# Nanobody substitutions at the surface of ribosomal protein eS24

The target was small ribosomal subunit protein eS24 from Sulfolobaceae.

Target sequence: MESQAKVKISDKAEGIIERDMQNSVIGRREISLKVYHMGSGTPSRKDIIKAIIQALGSQENLVVVRKISTSYGAGISNVKLHIYKSREILEKVEPKYLLDRDAGTKQKKGGSKGGQGAKG

Starting nanobody, numbered sequentially along the chain: QLQLVESGGGLVQPGGSLRLSCEASGFTSIPKNRYWYRQAPGKQRELVAFIASDILIGYADSVKGRFTISRDNAKNTVYLQMNSLRPEDTAIYYCVTEYEENGDYLEYWGKGTPVTVSS

Folding the sequences together gives this model.
Amino acid sequence: MESQAKVKISDKAEGIIERDMQNSVIGRREISLKVYHMGSGTPSRKDIIKAIIQALGSQENLVVVRKISTSYGAGISNVKLHIYKSREILEKVEPKYLLDRDAGTKQKKGGSKGGQGAKG
Amino acid sequence: QLQLVESGGGLVQPGGSLRLSCEASGFTSIPKNRYWYRQAPGKQRELVAFIASDILIGYADSVKGRFTISRDNAKNTVYLQMNSLRPEDTAIYYCVTEYEENGDYLEYWGKGTPVTVSS
């Protein structure tokens, strides 16, 4: 209800932009979005991207959804996404598996990734 | 355990140079994105330099032409060569990396290395 921007994700989901930061060193816009989707499943990456493009005026090939975290059986998801200045920068910065998704290749690297969480 | 350890900070006169190092240990693969941040007394942290892959490098305008980021993947170490230092470069310098863990990208921060530029 504050001055935070609202974004319609779908008929059943509404997002609020909680953080919108321009990272001029990297050449990307960094957005944190909270999505309320009571009575429906977690929004897809495609739905989120389309909504952000419509609200903020970018292009699909410049947007990366880094993370979607859905809270405790509640219809609330926290989304971290980046909007890049150019596709070239995006491809050099973002994790390989996201690039592989675009190429239709989804392979898990190596064995278990059981490294210890950093935060004590 | 995953650790980032900075070194190379210290006291230097204006116009001088320092080379900061950040060694990463406990990581099962070489992190793709490496960053240097700094925080001066009473100011917010700011991104100073980053390196993604061997060829994508970025700098804050305040340090362009004076600072150079580089990496040595064999040592899992990133460097910040700081030349032509000015009093306004005085800050604690932090090494930061993103690393994938259990499907998430987490930020890991070193303890910081202080740099003081004064006559």

Every structure and binding outcome described here was computed, and none was measured.

Variant 1. The nanobody substitutions Asn33Gly in CDR1 and Asp104Gln in CDR3 were together predicted to weaken binding. Asn33 had hydrogen-bonded to the backbone of target Val93, while Asp104 only grazed target Lys67. Glycine has no side chain to offer such a bond, but the variant could not be placed reliably and neither change was isolated. The starting design remained the current lead.

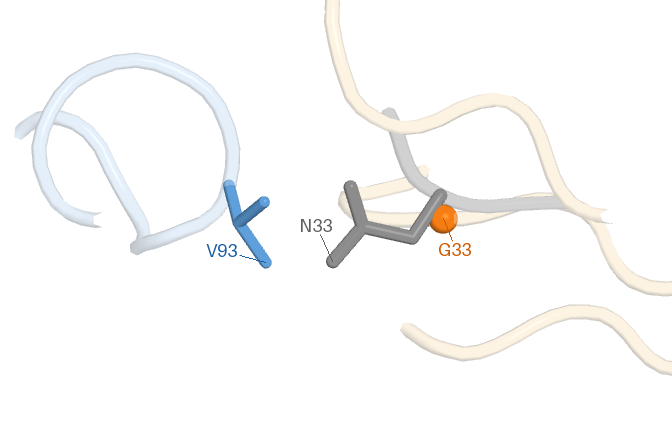
Asn33Gly near target Val93, overlaid on the earlier design's pose, with the old side chain gray, the new residue orange and the target blue. Throughout, dashed lines are the polar contacts of just the one model drawn; only those that persist from model to model count as bonds in the text.

Variant 2. Leu56Ile in CDR2 left predicted affinity about the same and was not kept. Leu56 had rested against target Lys92. Isoleucine is similar in size and hydrophobicity, which may explain the tolerance, although the variant's pose was too uncertain to confirm an equivalent contact.

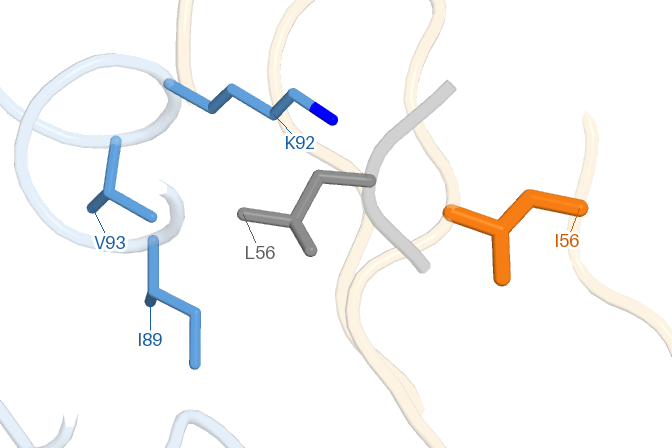
Leu56Ile overlaid on the earlier pose, with target Ile89, Lys92 and Val93.

Variant 3. Tyr105Asp with Tyr108Gly, both in CDR3, underperformed in silico and was dropped. Tyr105 had lain against target Arg66 and Pro95, whereas Tyr108 had no consistent target partner. Lost packing or a loosened loop could be responsible, but no dependable pose emerged to distinguish them.

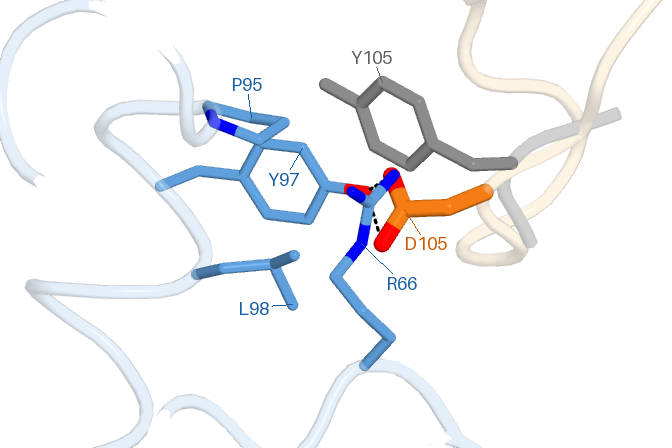
Tyr105Asp with target Arg66, Pro95, Tyr97 and Leu98.

Variant 4. Combining Lys32Met in CDR1 with Tyr59Ser in CDR2 was favored by the calculation, and this variant became the current lead. Lys32 had hydrogen-bonded to the backbone of target Lys92 and Glu94, yet Met32 made no persistent contact. Binder residue 59 only brushed target Val25 before and after. These contacts do not explain the gain.

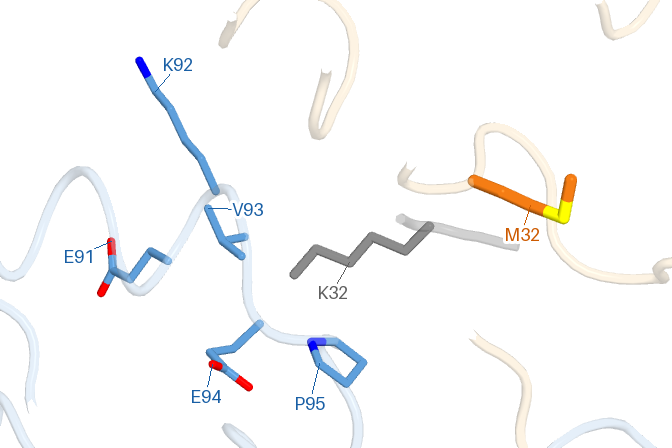
Lys32Met beside the target stretch from Glu91 to Pro95.

Variant 5. With Tyr105Glu in CDR3, predicted affinity increased, and the substitution was carried forward. Glutamate preserved the tyrosine's packing against target Arg66, Pro95 and Tyr97 and also reached Leu98. It added a hydrogen bond to target Tyr97 and a backbone-to-backbone bond with Arg66. A flexible acidic side chain plausibly suited this arginine-flanked site and let the loop settle against the target strand.

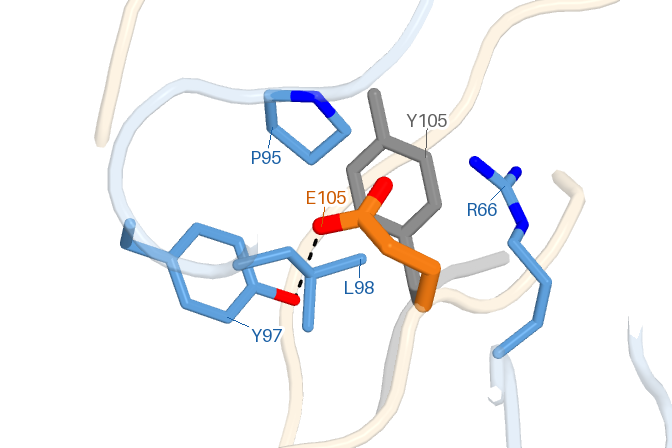
Tyr105Glu among target Arg66, Pro95, Tyr97 and Leu98.

Variant 6. Ser59Lys in CDR2 made no appreciable difference to predicted binding, so serine stayed. Both residues merely skimmed target Val25, suggesting that the added length and positive charge found no useful partner.

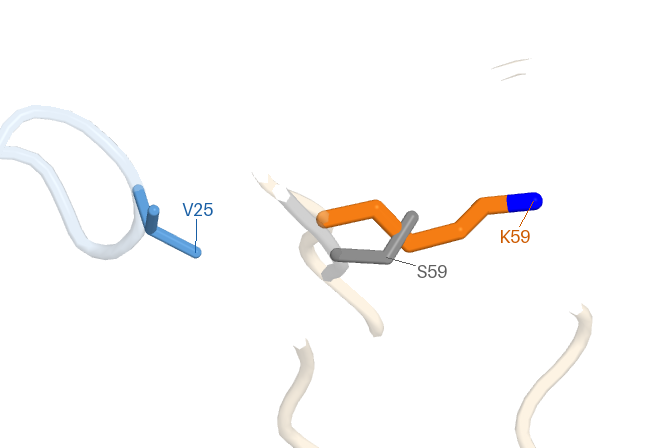
Ser59Lys next to target Val25.

Variant 7. Gly103Thr in CDR3 was strongly disfavored by the calculation and was discarded. The Gly103 backbone had hydrogen-bonded to target Arg101, and the threonine variant had no reliable binding orientation. Glycine can adopt backbone angles that are difficult for a beta-branched residue, so the loop may have lost a shape it needed.

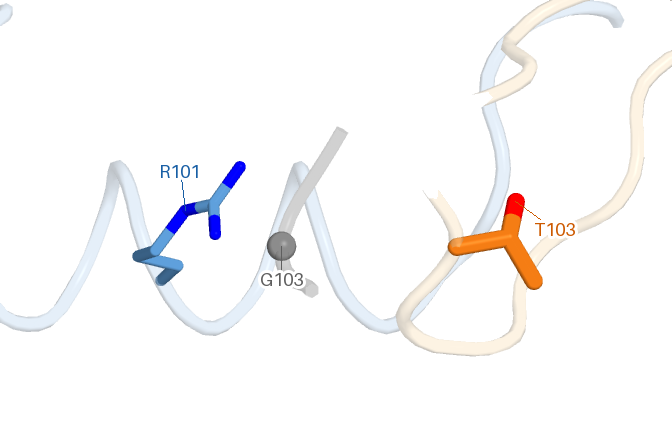
Gly103Thr superimposed on the earlier pose, with target Arg101.

Variant 8. Met32Arg in CDR1 was predicted to strengthen binding and entered the current lead. Where methionine had lacked a stable partner, arginine hydrogen-bonded to the backbone of target Lys92 and Val93. Its guanidinium group suits the exposed carbonyls at a helix end. Lysine had also bonded to this stretch, so arginine's reach and geometry may have mattered more than charge alone.

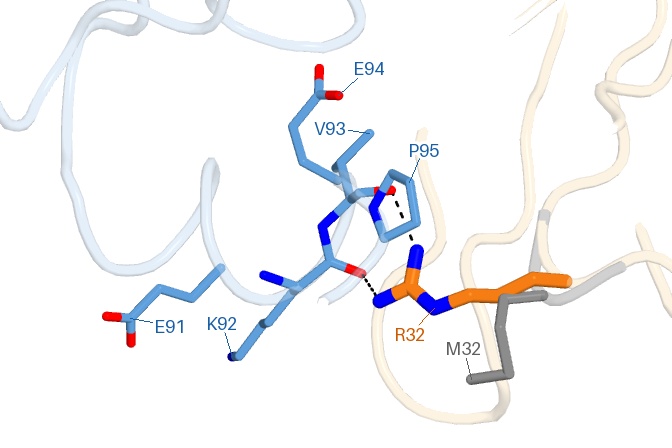
Met32Arg beside target Glu91 through Pro95, including Lys92 and Val93.

Variant 9. Glu105Phe and Leu106Asp, neighbors in CDR3, together decreased predicted affinity sharply, and neither was retained. Phe105 kept the same packing partners but lost the backbone pairing with target Arg66, and its ring could not replace glutamate's hydrogen bond to target Tyr97. Binder Asp104 also lost its backbone bond to that tyrosine. Asp106 exchanged leucine's packing against target Lys67 for a salt bridge, which apparently did not compensate.

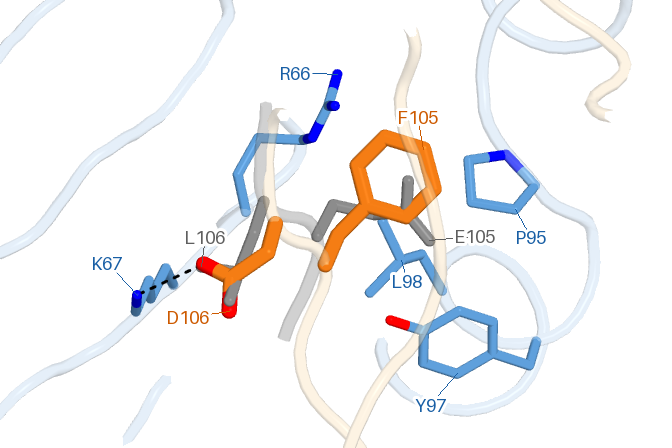
Glu105Phe and Leu106Asp with target Arg66, Lys67, Pro95, Tyr97 and Leu98.

Variant 10. The CDR3 variant Gly103Gln was expected to be a much weaker binder than the current lead and was set aside. The backbone bond to target Arg101 disappeared, and glutamine scarcely reached target Tyr97. Binder Asp104 lost its contacts with target Lys67 and Tyr97, and binder Glu105 lost its backbone pairing with target Arg66. Taken with the threonine result, this suggested that a side chain at position 103 distorts the neighboring loop.

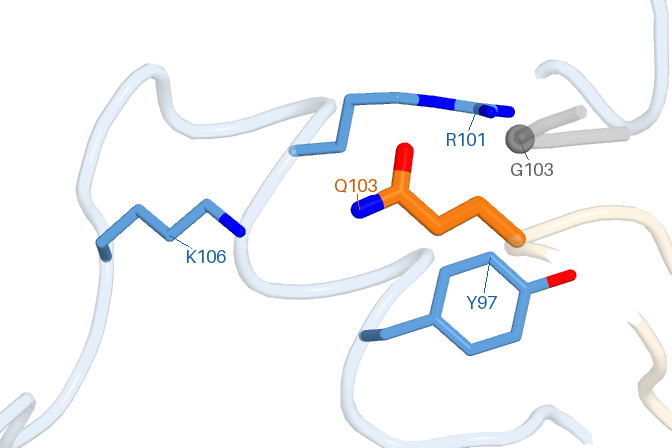
Gly103Gln with target Tyr97, Arg101 and Lys106.

Variant 11. Gly58Leu in CDR2 plus Asp104Trp in CDR3 outperformed the current lead in silico and replaced it. Gly58 had hardly met target Val25, whereas leucine packed against both Val25 and Ile26. Trp104 kept aspartate's contacts with target Lys67 and Tyr97 and spread across Arg45, Val65, Arg66 and Ile68. Elsewhere, binder Tyr35 gained a hydrogen bond to target Arg28, and binder Phe50 shifted from target Val25 to Val93, which binder Ala52 no longer touched. Both larger side chains probably buried more surface, but their contributions were not separated.

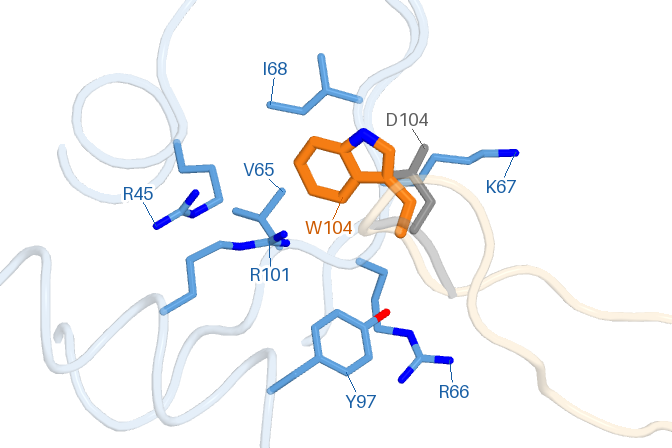
Asp104Trp with target Arg45, Val65 through Ile68, Tyr97 and Arg101.

Variant 12. Ser59Tyr, restoring the starting CDR2 residue, was neutral in the calculation, and serine was retained. Either side chain made only glancing contact with target Val25. This hinted that the gain in variant 4 came from Lys32Met, although the surrounding sequence had since changed.

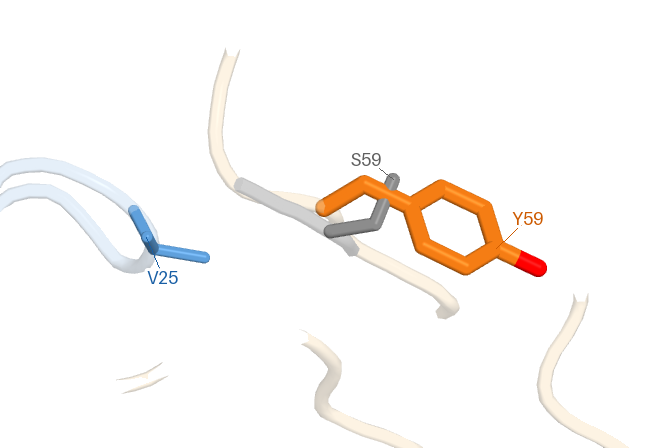
Ser59Tyr next to target Val25.

Variant 13. Pairing Tyr35Glu in CDR1 with Trp104Gln in CDR3 was predicted to weaken binding, so the current lead stood. Glu35 lost the hydrogen bond to target Arg28. Gln104 still contacted target Lys67, Ile68 and Tyr97, even adding a bond to the Ile68 backbone, but gave up Arg45, Val65 and Arg66. The loss of either aromatic residue, or both, could account for the decline.

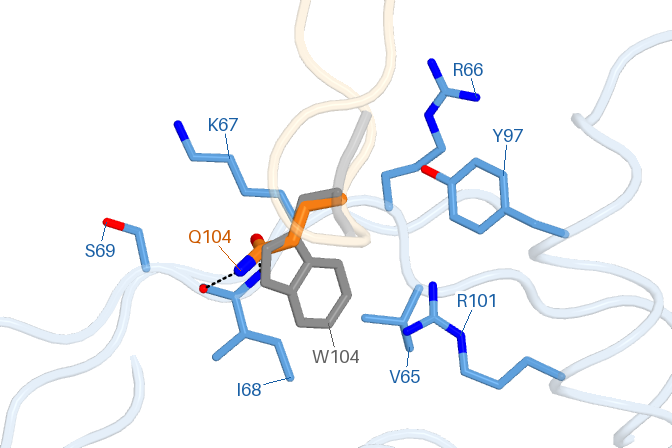
Trp104Gln with target Val65 through Ser69, Tyr97 and Arg101.

Variant 14. The CDR3 reversion Glu105Tyr underperformed in silico and was not adopted. Tyrosine maintained the backbone pairing with target Arg66 but lost the packing against it and both hydrogen bonds to target Tyr97. Binder Trp104 also lost its backbone bond to Tyr97. As in variant 5, glutamate's advantage seemed to involve the polar network around that target residue.

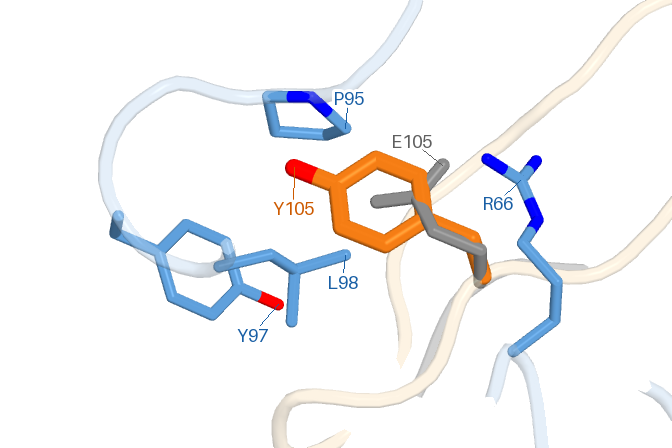
Glu105Tyr among target Arg66, Pro95, Tyr97 and Leu98.

Variant 15. With Glu105Asn in CDR3, predicted affinity decreased steeply, and glutamate stayed. Asparagine still touched target Arg66 and hydrogen-bonded to Tyr97, but lost the backbone bonds to both and the packing against Pro95 and Leu98. Binder Trp104 also lost contact with target Arg45 and Val65. Polarity alone therefore seemed insufficient, and glutamate's length, perhaps with its charge, probably helped seat the loop.

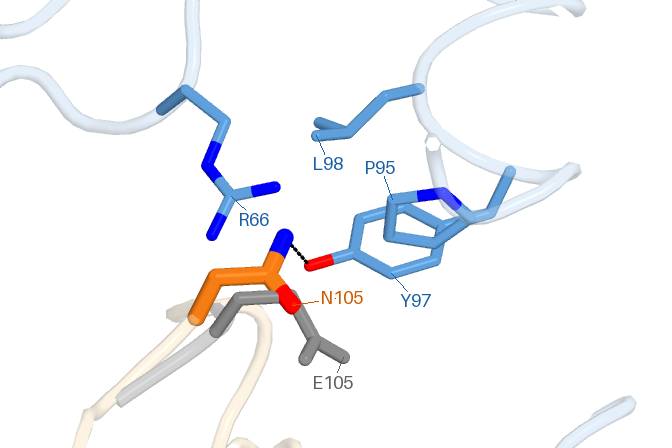
Glu105Asn with target Arg66, Pro95, Tyr97 and Leu98, the earlier binder overlaid on the variant's pose.

Variant 16. Leu106Glu in CDR3 left predicted affinity essentially unchanged and was not carried forward. Glutamate preserved leucine's packing against target Lys67 and added a salt bridge to it. The cost of stripping water from two charged groups may have offset their attraction.

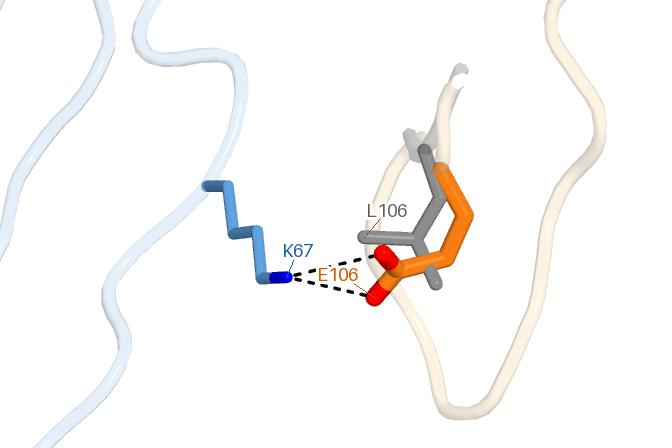
Leu106Glu beside target Lys67.

The best design overall was variant 11, which was expected to be a far stronger binder than the starting nanobody and had a confidently predicted interface. It carried Lys32Arg, Gly58Leu, Tyr59Ser, Asp104Trp and Tyr105Glu.

Final sequence: QLQLVESGGGLVQPGGSLRLSCEASGFTSIPRNRYWYRQAPGKQRELVAFIASDILILSADSVKGRFTISRDNAKNTVYLQMNSLRPEDTAIYYCVTEYEENGWELEYWGKGTPVTVSS

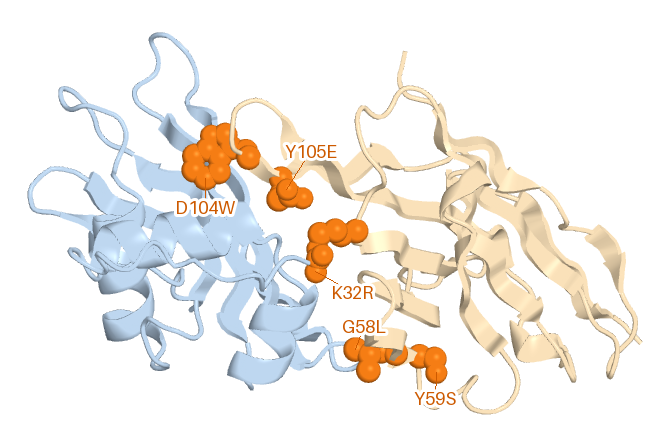
The whole final complex, with the target pale blue, the binder pale orange and side chains that differ from the start as orange spheres.

For this target, the predictions favor an interface centered on binder positions 103 to 105. They prefer glycine at 103 for a backbone bond to target Arg101, and glutamate at 105 to engage target Arg66 and Tyr97. At 104 they point to a broad aromatic residue over the target's Val65 to Ile68 strand, although that evidence came from paired substitutions.

Outside CDR3, the predictions favor arginine at binder position 32, which joins Asn33 in bonding to the target backbone at Lys92 and Val93. The preferred model also covers target Val25 and Ile26 with the binder's hydrophobic Leu47, Phe50 and Leu58, and pairs binder Tyr35 with target Arg28. Binder positions 56, 59 and 106 tolerated the single substitutions tried, without benefit. The calculations argue against adding a side chain at 103, placing shorter or aromatic residues at 105, or assuming that an extra salt bridge will raise predicted affinity.